# Substitutions in a helical minibinder against a GNAT family N-acetyltransferase

Target, a GNAT family N-acetyltransferase from Halobacteriales: MGQREADSDGIEIREAESSDAEGIRSVALESMRASYADVLDEEVIETAVENWYADEAMDAELEEEGMLYLVAVAGDEVVGFSQNLLSESGSTGTVLWLHVDPDNRDENVGTTLLNQTLATFSDRGVERIAAEVLAENEAGCTFYEANGFEKASEREREIGGDTYVENLYVHEGRAKYETREYDGQTLYVNWAESNRGSKAPFYAAYSDEDGEELFGYFCSNCESFDTAMDSMERLECNDCGNTKKPVRWDASYL

Starting binder, 83 residues: MKSLKEAVRELLFYIIKFSRNYKNFNDYEVYKFKETASELFREIEESDDDDAEKLKAQLFFLMYLFNKKVKVLRRIRRRRRRR

This is the structural model for those sequences.
Amino acid sequence: MGQREADSDGIEIREAESSDAEGIRSVALESMRASYADVLDEEVIETAVENWYADEAMDAELEEEGMLYLVAVAGDEVVGFSQNLLSESGSTGTVLWLHVDPDNRDENVGTTLLNQTLATFSDRGVERIAAEVLAENEAGCTFYEANGFEKASEREREIGGDTYVENLYVHEGRAKYETREYDGQTLYVNWAESNRGSKAPFYAAYSDEDGEELFGYFCSNCESFDTAMDSMERLECNDCGNTKKPVRWDASYL
Amino acid sequence: MKSLKEAVRELLFYIIKFSRNYKNFNDYEVYKFKETASELFREIEESDDDDAEKLKAQLFFLMYLFNKKVKVLRRIRRRRRRR
């Protein structure tokens, strides 16, 4: 019997509502503390989060058609969110922020949230998804690369005669499900249901259109269905050696 | 006393005030913010402040945040002006 959401036990991804504002603030605060305490004073972090995700700001942004917030919810608690902007043409989506509660980074939450963000963009007709990440944010850059984004360019920003570099990462938009032919049958690859691999993501593949009968896993590195998951939830692609470890990711902050 | 650290913090409050007042948002205010930040960055570089490197890093990050917020505010302003 197939599963429609495979990556995190009890994690639901949905569009944000105004009532999520407090949870979003809490996640943003803890995420920024974990990532930027050595750079930013605590007072700066607290003030920014309280004002950027204040109820009034959230209400205004949630009403804007070009803004998309997704939340990851465990039980009644927001444990991650993405904040996204669609271009006016609707052809390009930008991931502005993706934050995960540091206490939940071992639960594959970031990858699950990113993949649902990509799927939601695809459902809205977005052809190209971008993320702008500071070049010195090595963890952020690694996260996007591990999740199918490619570095397309660098942008220098000036302040006071000096520069800092932003990397532009790009991913082509995809439908939530895509069909593939394998051994005379049609399989349904679910782009929203992924596992990080050592070379490229694995995606759940179903033998039925409704996603009720799990066939196995699609290796996106070599486009193979010849994969195996053992009792420890390790994944291995028999064709290219792409592997997913059974342990949770513990350090990718965005 | 008015310090470089306090001046960097004041730029954060400017971003917040700017963000809350999206109906009055205009490109001249964006320009003035960037000019003020650039002047402050040069003051930090020329200073003997023990925290100079941390203050510069904070200012880079504030400019990064500012640029992302401006994208959001421009989108909201354009939509509301069409009404």

The target site has a largely hydrophobic centre (Tyr36, Leu40, Trp52, Trp97, Leu134, Ile159, Tyr164) and many acidic residues, including Asp41, Glu61, Glu64 and Glu88. Binder helix 3 makes most of the contacts. Helix 1 lies along target Glu43 to Trp52, and helix 2 meets the target loop around Gly160.

All structures and binding outcomes here are computed predictions, and none comes from an assay. Each variant is built on the template, the best design up to that point.

## 1. Ala57, Leu59 and Met63

Helix 3 takes valine in place of Ala57, aspartate in place of Leu59 and valine in place of Met63. Ala57 grazes target Val39, Leu59 and Met63 rest on target Ile159, and Met63 also meets target Tyr164.

Computed against the template, the set is strongly negative for binding and is dropped. The binder adopts a different pose, with Val57 on target Val39, Val63 on target Trp52 and Trp97, and Asp59 hardly engaged. Putting a charge at a hydrophobic contact is a plausible cause, though it is not isolated.

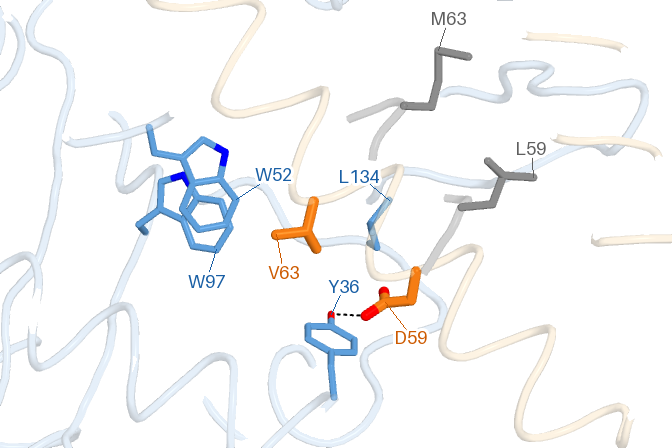
Aspartate in place of Leu59 and valine in place of Met63 near target Tyr36, Trp52, Trp97 and Leu134, with the old binder overlaid on the new pose (old side chains gray, new orange, target blue). Only one of the repeated predictions is pictured each time, with dashes for its possible hydrogen bonds; some don't hold up in repeat predictions, and the text doesn't count them.

## 2. Arg79

Late in helix 3, asparagine goes in place of Arg79, which lies against target Glu64 and forms a salt bridge with target Glu65.

On a quick pass, this seems to help predicted binding greatly, and the variant becomes the template. Asn79 hydrogen-bonds to target Glu64 and the backbone of Glu65. A short amide may fit this loop better than a long, flexible cation, although helix 1 contacts also rearrange and could contribute.

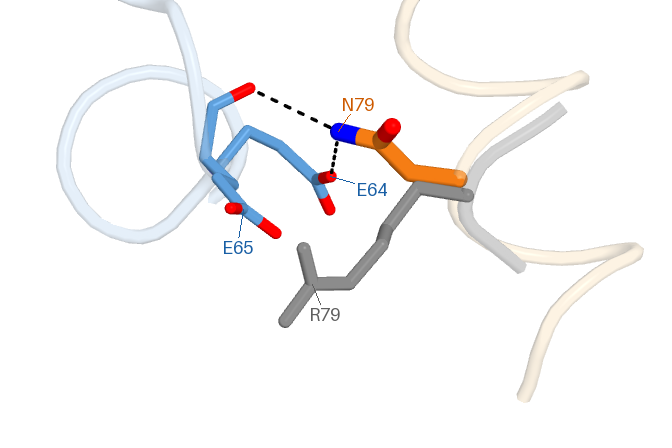
Asparagine in place of Arg79, beside target Glu64 and Glu65.

## 3. Lys69

Glutamine goes in place of Lys69, a helix 3 residue that leans on target Trp52 and pairs with target Glu61.

With this substitution, the binder ends up binding far worse in the model, so lysine stays. Gln69 holds no lasting contact. Lysine probably suits the spot because it offers both an aliphatic stem for the indole and a charge for the carboxylate.

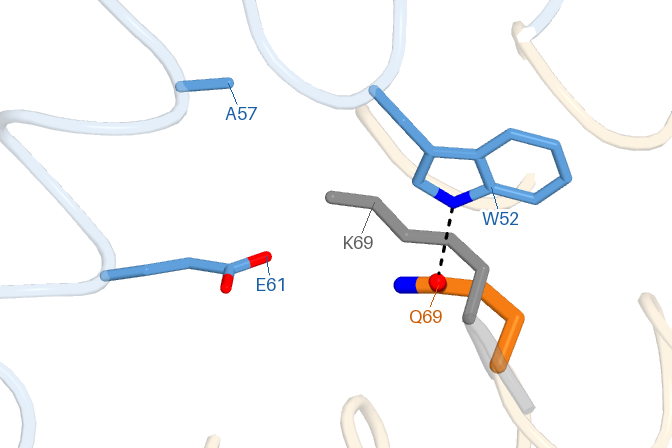
Glutamine in place of Lys69, with target Trp52, Ala57 and Glu61.

## 4. Arg82

Near the binder's C-terminus, lysine goes in place of Arg82, a salt-bridge partner of target Glu88.

If lysine is engineered in here, the target is expected to find the binder an essentially unchanged partner. Lys82 keeps the salt bridge, suggesting that either cation serves. The template retains arginine.

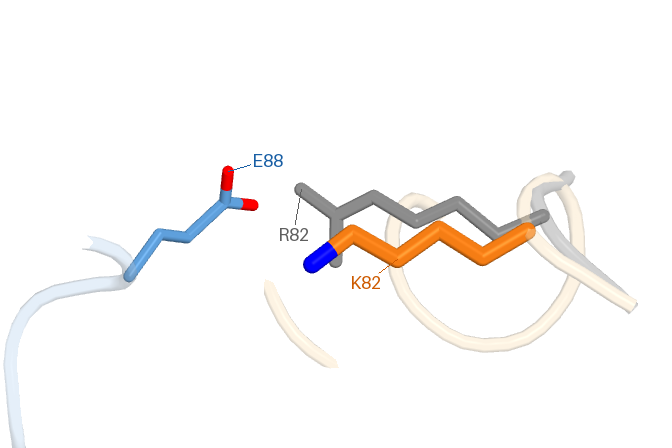
Lysine in place of Arg82, beside target Glu88.

## 5. Ala57

Arginine goes in place of Ala57, which touches target Val39 from helix 3.

This probably makes no difference to predicted binding and is not kept. Arg57 preserves the contact and adds a salt bridge to target Glu136. The cost of desolvating and ordering the long side chain may cancel that gain.

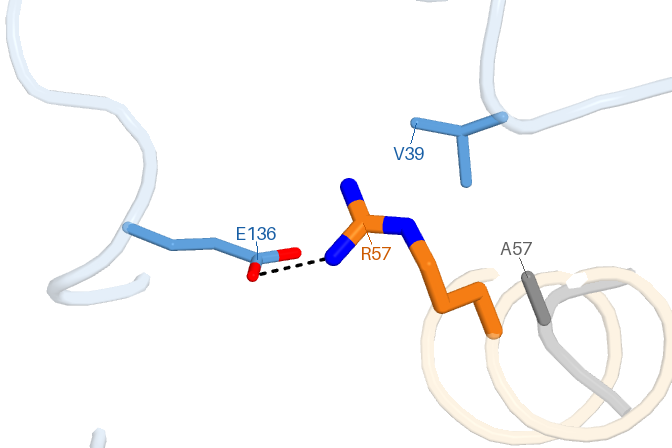
Arginine in place of binder Ala57, with target Val39 and Glu136.

## 6. Ser19, Arg42 and Leu62

Each helix takes a substitution: aspartate in place of Ser19, asparagine in place of Arg42 and isoleucine in place of Leu62. Ser19 hydrogen-bonds to target Trp52, Leu62 presses on the same residue, and Arg42 rests on target Gly160.

The change hurts modelled binding and is dropped. Asn42 bonds to the backbone of target Gly161, but Asp19 and Ile62 have no stable partner. Losing their hold on target Trp52 may explain the decline, though the effects cannot be separated.

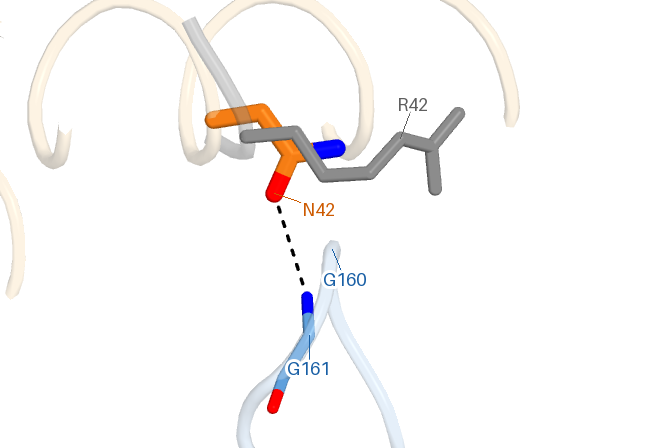
Asparagine in place of Arg42, beside target Gly160 and Gly161.

## 7. Phe41, Phe60 and Phe66

This variant has isoleucine in place of Phe41, tryptophan in place of Phe60 and methionine in place of Phe66. On helix 2, Phe41 covers target Ile159, Gly160, Asp162 and Tyr164. On helix 3, Phe60 meets target Leu134 and Tyr164, while Phe66 brushes target Trp52.

Computed against the template, the outcome is flat for binding, and nothing carries forward. Trp60 spreads over target Ile159 and Asp162 to Tyr164, Met66 settles on target Trp52, and Ile41 keeps only target Ile159 and Gly160. Gains and losses may balance.

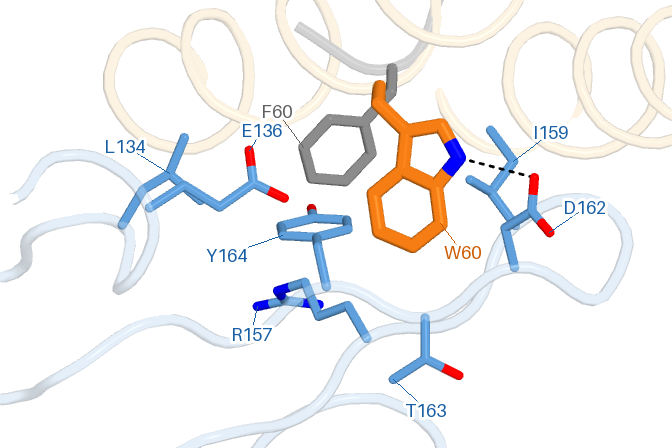
Tryptophan in place of Phe60, with target residues including Leu134, Ile159, Asp162, Thr163 and Tyr164.

## 8. Ser38, Glu45 and Asn67

Helix 2 takes tyrosine in place of Ser38 and isoleucine in place of Glu45, and helix 3 takes glycine in place of Asn67. Ser38 and Asn67 only skim target Gly160 and Arg157, respectively. Glu45 sits near the like charge of target Asp162.

At a quick pass, the set seems binding-neutral in the prediction, and the template stands. Ile45 contacts target Gly160, while Tyr38 and Gly67 engage nothing steadily. Binder Glu53 now approaches target Asp162, so one repulsion may simply replace another.

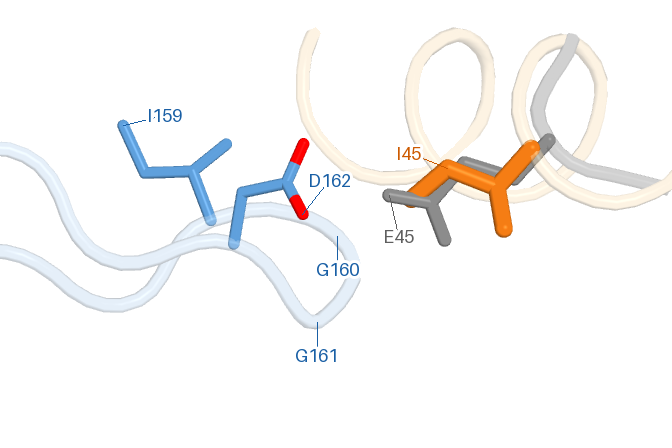
Isoleucine in place of Glu45, beside target Ile159 to Asp162.

## 9. Arg75

Methionine goes in place of Arg75 on helix 3. The arginine lies on target Leu85, hydrogen-bonds to the backbone of target Leu86 and pairs with target Glu88.

As for this substitution, the binder is predicted to end up binding worse, so arginine stays. Met75 nestles among target Glu64, Gly66, Met67 and Leu85, and the pose shifts, costing some helix 1 contacts. Nonpolar packing apparently cannot replace the guanidinium's polar anchoring.

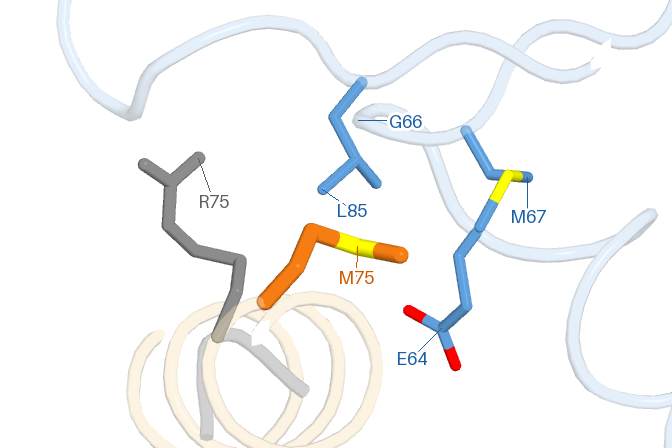
Methionine in place of Arg75 near target Glu64, Gly66, Met67 and Leu85, with the old binder overlaid on the new pose.

## 10. Phe41

Glutamine goes in place of Phe41, the helix 2 ring that covers target Ile159, Gly160, Asp162 and Tyr164.

With glutamine built in, the target is predicted to find the binder much the same partner, and the template stands. Gln41 still touches target Ile159 and Gly160 and hydrogen-bonds to target Asp162. An aromatic ring seems dispensable here.

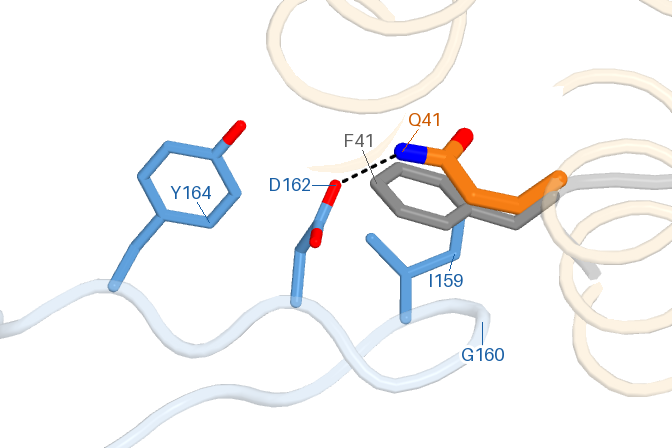
Glutamine in place of Phe41, with target Ile159, Gly160, Asp162 and Tyr164.

## 11. Leu12, Ala57 and Lys71

Helix 1 takes methionine in place of Leu12, and helix 3 takes leucine in place of Ala57 and tryptophan in place of Lys71. Leu12 touches target Val44, Ala57 touches target Val39, and Lys71 pairs with target Glu132.

The combination probably leaves modelled binding where it is, and is not kept. Trp71 trades the salt bridge for packing against target Leu85 and Leu96. That may offset the weaker showing of Met12, which scarcely reaches its partner, and Leu57, which loses steady contact.

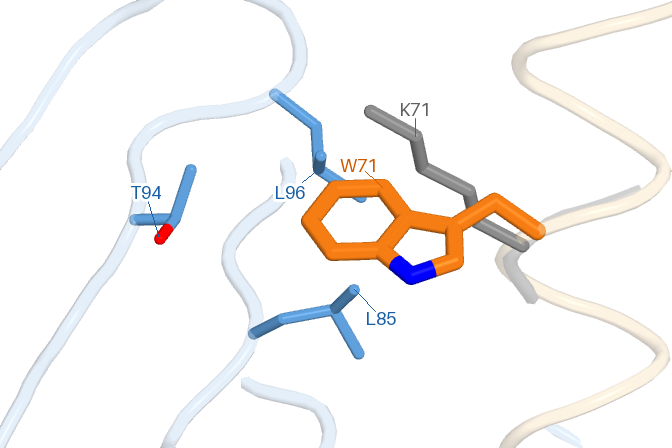
Tryptophan in place of Lys71 near target Leu85, Thr94 and Leu96, with the old binder overlaid on the new pose.

## 12. Arg42, Lys54 and Phe61

This variant has glycine in place of Arg42, tyrosine in place of Lys54 and valine in place of Phe61. Arg42, on helix 2, touches target Gly160. On helix 3, Lys54 pairs with target Asp41, and Phe61 sits among target Tyr36, Val39, Leu40 and Leu134.

The change helps predicted binding, and all three substitutions enter the template. Tyr54 lies on target Val39 and hydrogen-bonds to both the side chain and backbone of target Asp41. Val61 keeps target Tyr36 and Leu40, Gly42 has no stable partner, and binder Phe60 and Met63 gain contact with target Ile159. Tyrosine's mix of packing and bonding may help, or the smaller valine may let helix 3 settle, but neither is tested alone.

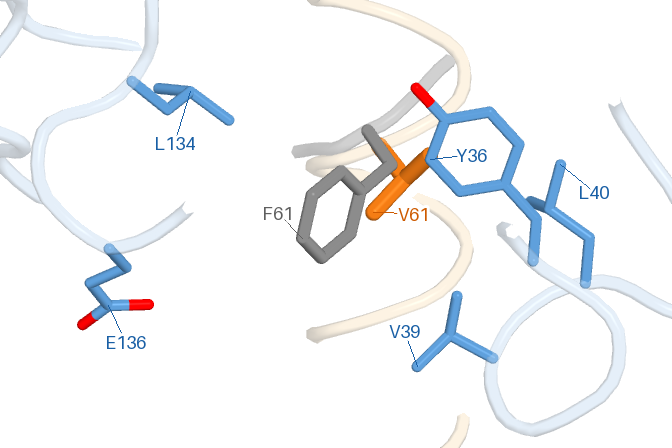
Valine in place of Phe61, with target Tyr36, Val39, Leu40, Leu134 and Glu136.

## 13. Phe13, Ser19 and Ala57

Helix 1 takes histidine in place of Phe13 and glutamate in place of Ser19, and helix 3 takes methionine in place of Ala57. Phe13 covers target Glu43, Val44 and Thr47, Ser19 bonds to target Trp52, and Ala57 touches target Val39.

A quick pass suggests that the set hurts predicted binding badly, and it is dropped. His13 loses steady contact, while Met57 keeps its partner. Glu19 still bonds to target Trp52 but brings its charge near target Glu61. Lost packing and repulsion are both plausible causes.

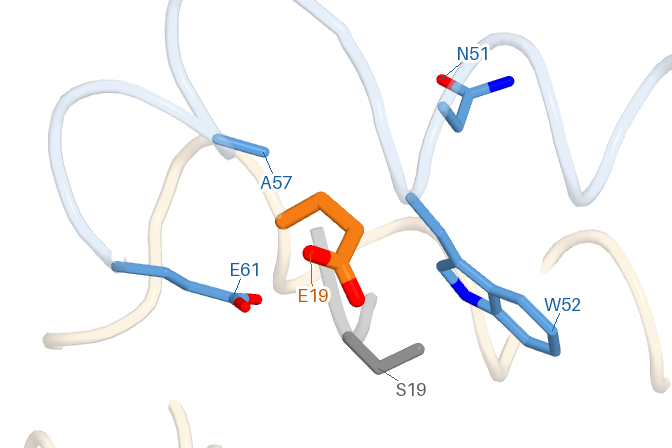
Glutamate in place of Ser19 near target Asn51, Trp52, Ala57 and Glu61, with the old binder overlaid on the new pose.

## 14. Phe41

Tyrosine goes in place of Phe41 on helix 2, which in the current template touches only target Gly160.

Here the binder ends up binding about as well as before in the model, and phenylalanine stays. Tyr41 contacts target Ile159, Gly160 and Asp162 and hydrogen-bonds to target Asp162 and Tyr164. Binder Met63 loses target Ile159, however, and binder Tyr64 loses its bond to target Glu166, which may cancel the benefit.

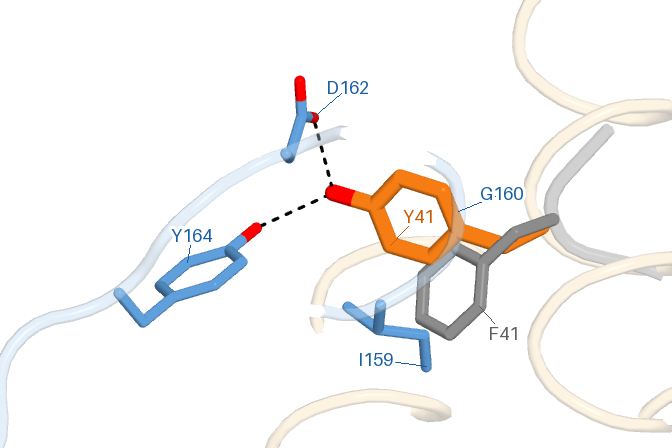
Tyrosine in place of Phe41, with target Ile159, Gly160, Asp162 and Tyr164.

## 15. Ile16, Arg20 and Gln58

This variant has valine in place of Ile16, methionine in place of Arg20 and lysine in place of Gln58. On helix 1, Ile16 lies against target Thr47, Ala48 and Asn51, while Arg20 bonds to target Asn51 and pairs with target Glu56. On helix 3, Gln58 touches target Leu40 and Asp41, bonding to the latter's backbone.

If these are engineered in, the target is expected to find the binder a looser partner, so they are dropped. Val16 keeps most of its packing, and Met20 rests on target Asn51 and Trp52 without polar links. Lys58 bonds to the backbone of target Val39 and pairs with target Asp41, which loses its hydrogen bonds to binder Tyr54. Disruption of either polar network could be responsible.

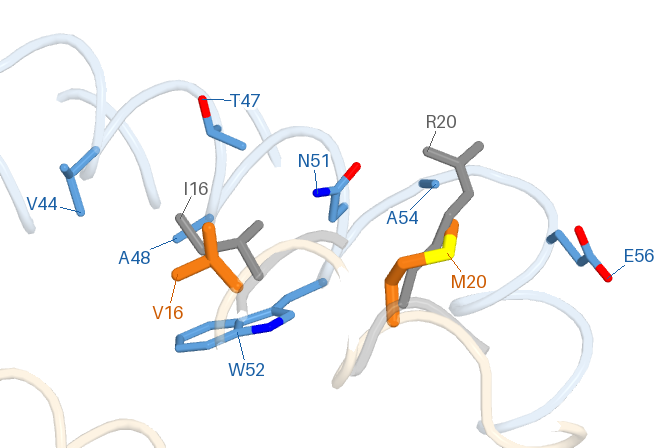
Valine in place of Ile16 and methionine in place of Arg20, with target residues including Thr47, Ala48, Asn51, Trp52 and Glu56.

## The resulting design

The best design is variant 12, with glycine in place of Arg42, tyrosine in place of Lys54, valine in place of Phe61 and asparagine in place of Arg79. It is predicted to bind far better than the starting binder, and its interface is modelled with confidence.

Final binder: MKSLKEAVRELLFYIIKFSRNYKNFNDYEVYKFKETASELFGEIEESDDDDAEYLKAQLFVLMYLFNKKVKVLRRIRRNRRRR

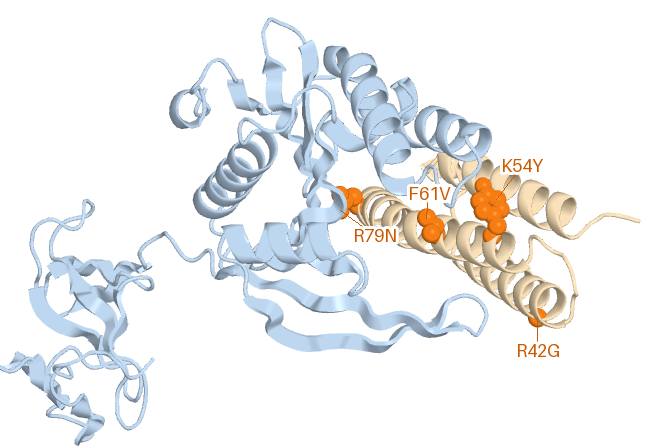
The whole final complex, with the target pale blue, the binder pale orange and the side chains that differ from the start as orange spheres.

## What this target wants from a binder

The predictions favor well-placed polar anchors on helix 3. Single substitutions give the clearest support to lysine at binder position 69 for target Trp52 and Glu61, arginine at 75 for the target strand at Leu85 and Leu86, and asparagine at 79 for target Glu64 and Glu65. Binder Phe60, Tyr64 and Leu65 cover the hydrophobic centre, although the last two are never varied.

Grouped substitutions give weaker support to binder Tyr54 and Gln58 around target Asp41, a compact hydrophobic residue at 61, and nonpolar residues at 59, 62 and 63. On helix 1, they likewise favor keeping Phe13 and Ile16 for packing, and Ser19 and Arg20 for polar contacts.

The predictions argue against glutamine at 69 and methionine at 75, both of which remove a positive charge. Acidic residues at 19 or 59 also look best avoided, since they appear only in variants with weaker predicted binding. Binder positions 41, 57 and 82 tolerate alternatives, and an added salt bridge at 57 or hydrogen bond at 41 brings no computed gain.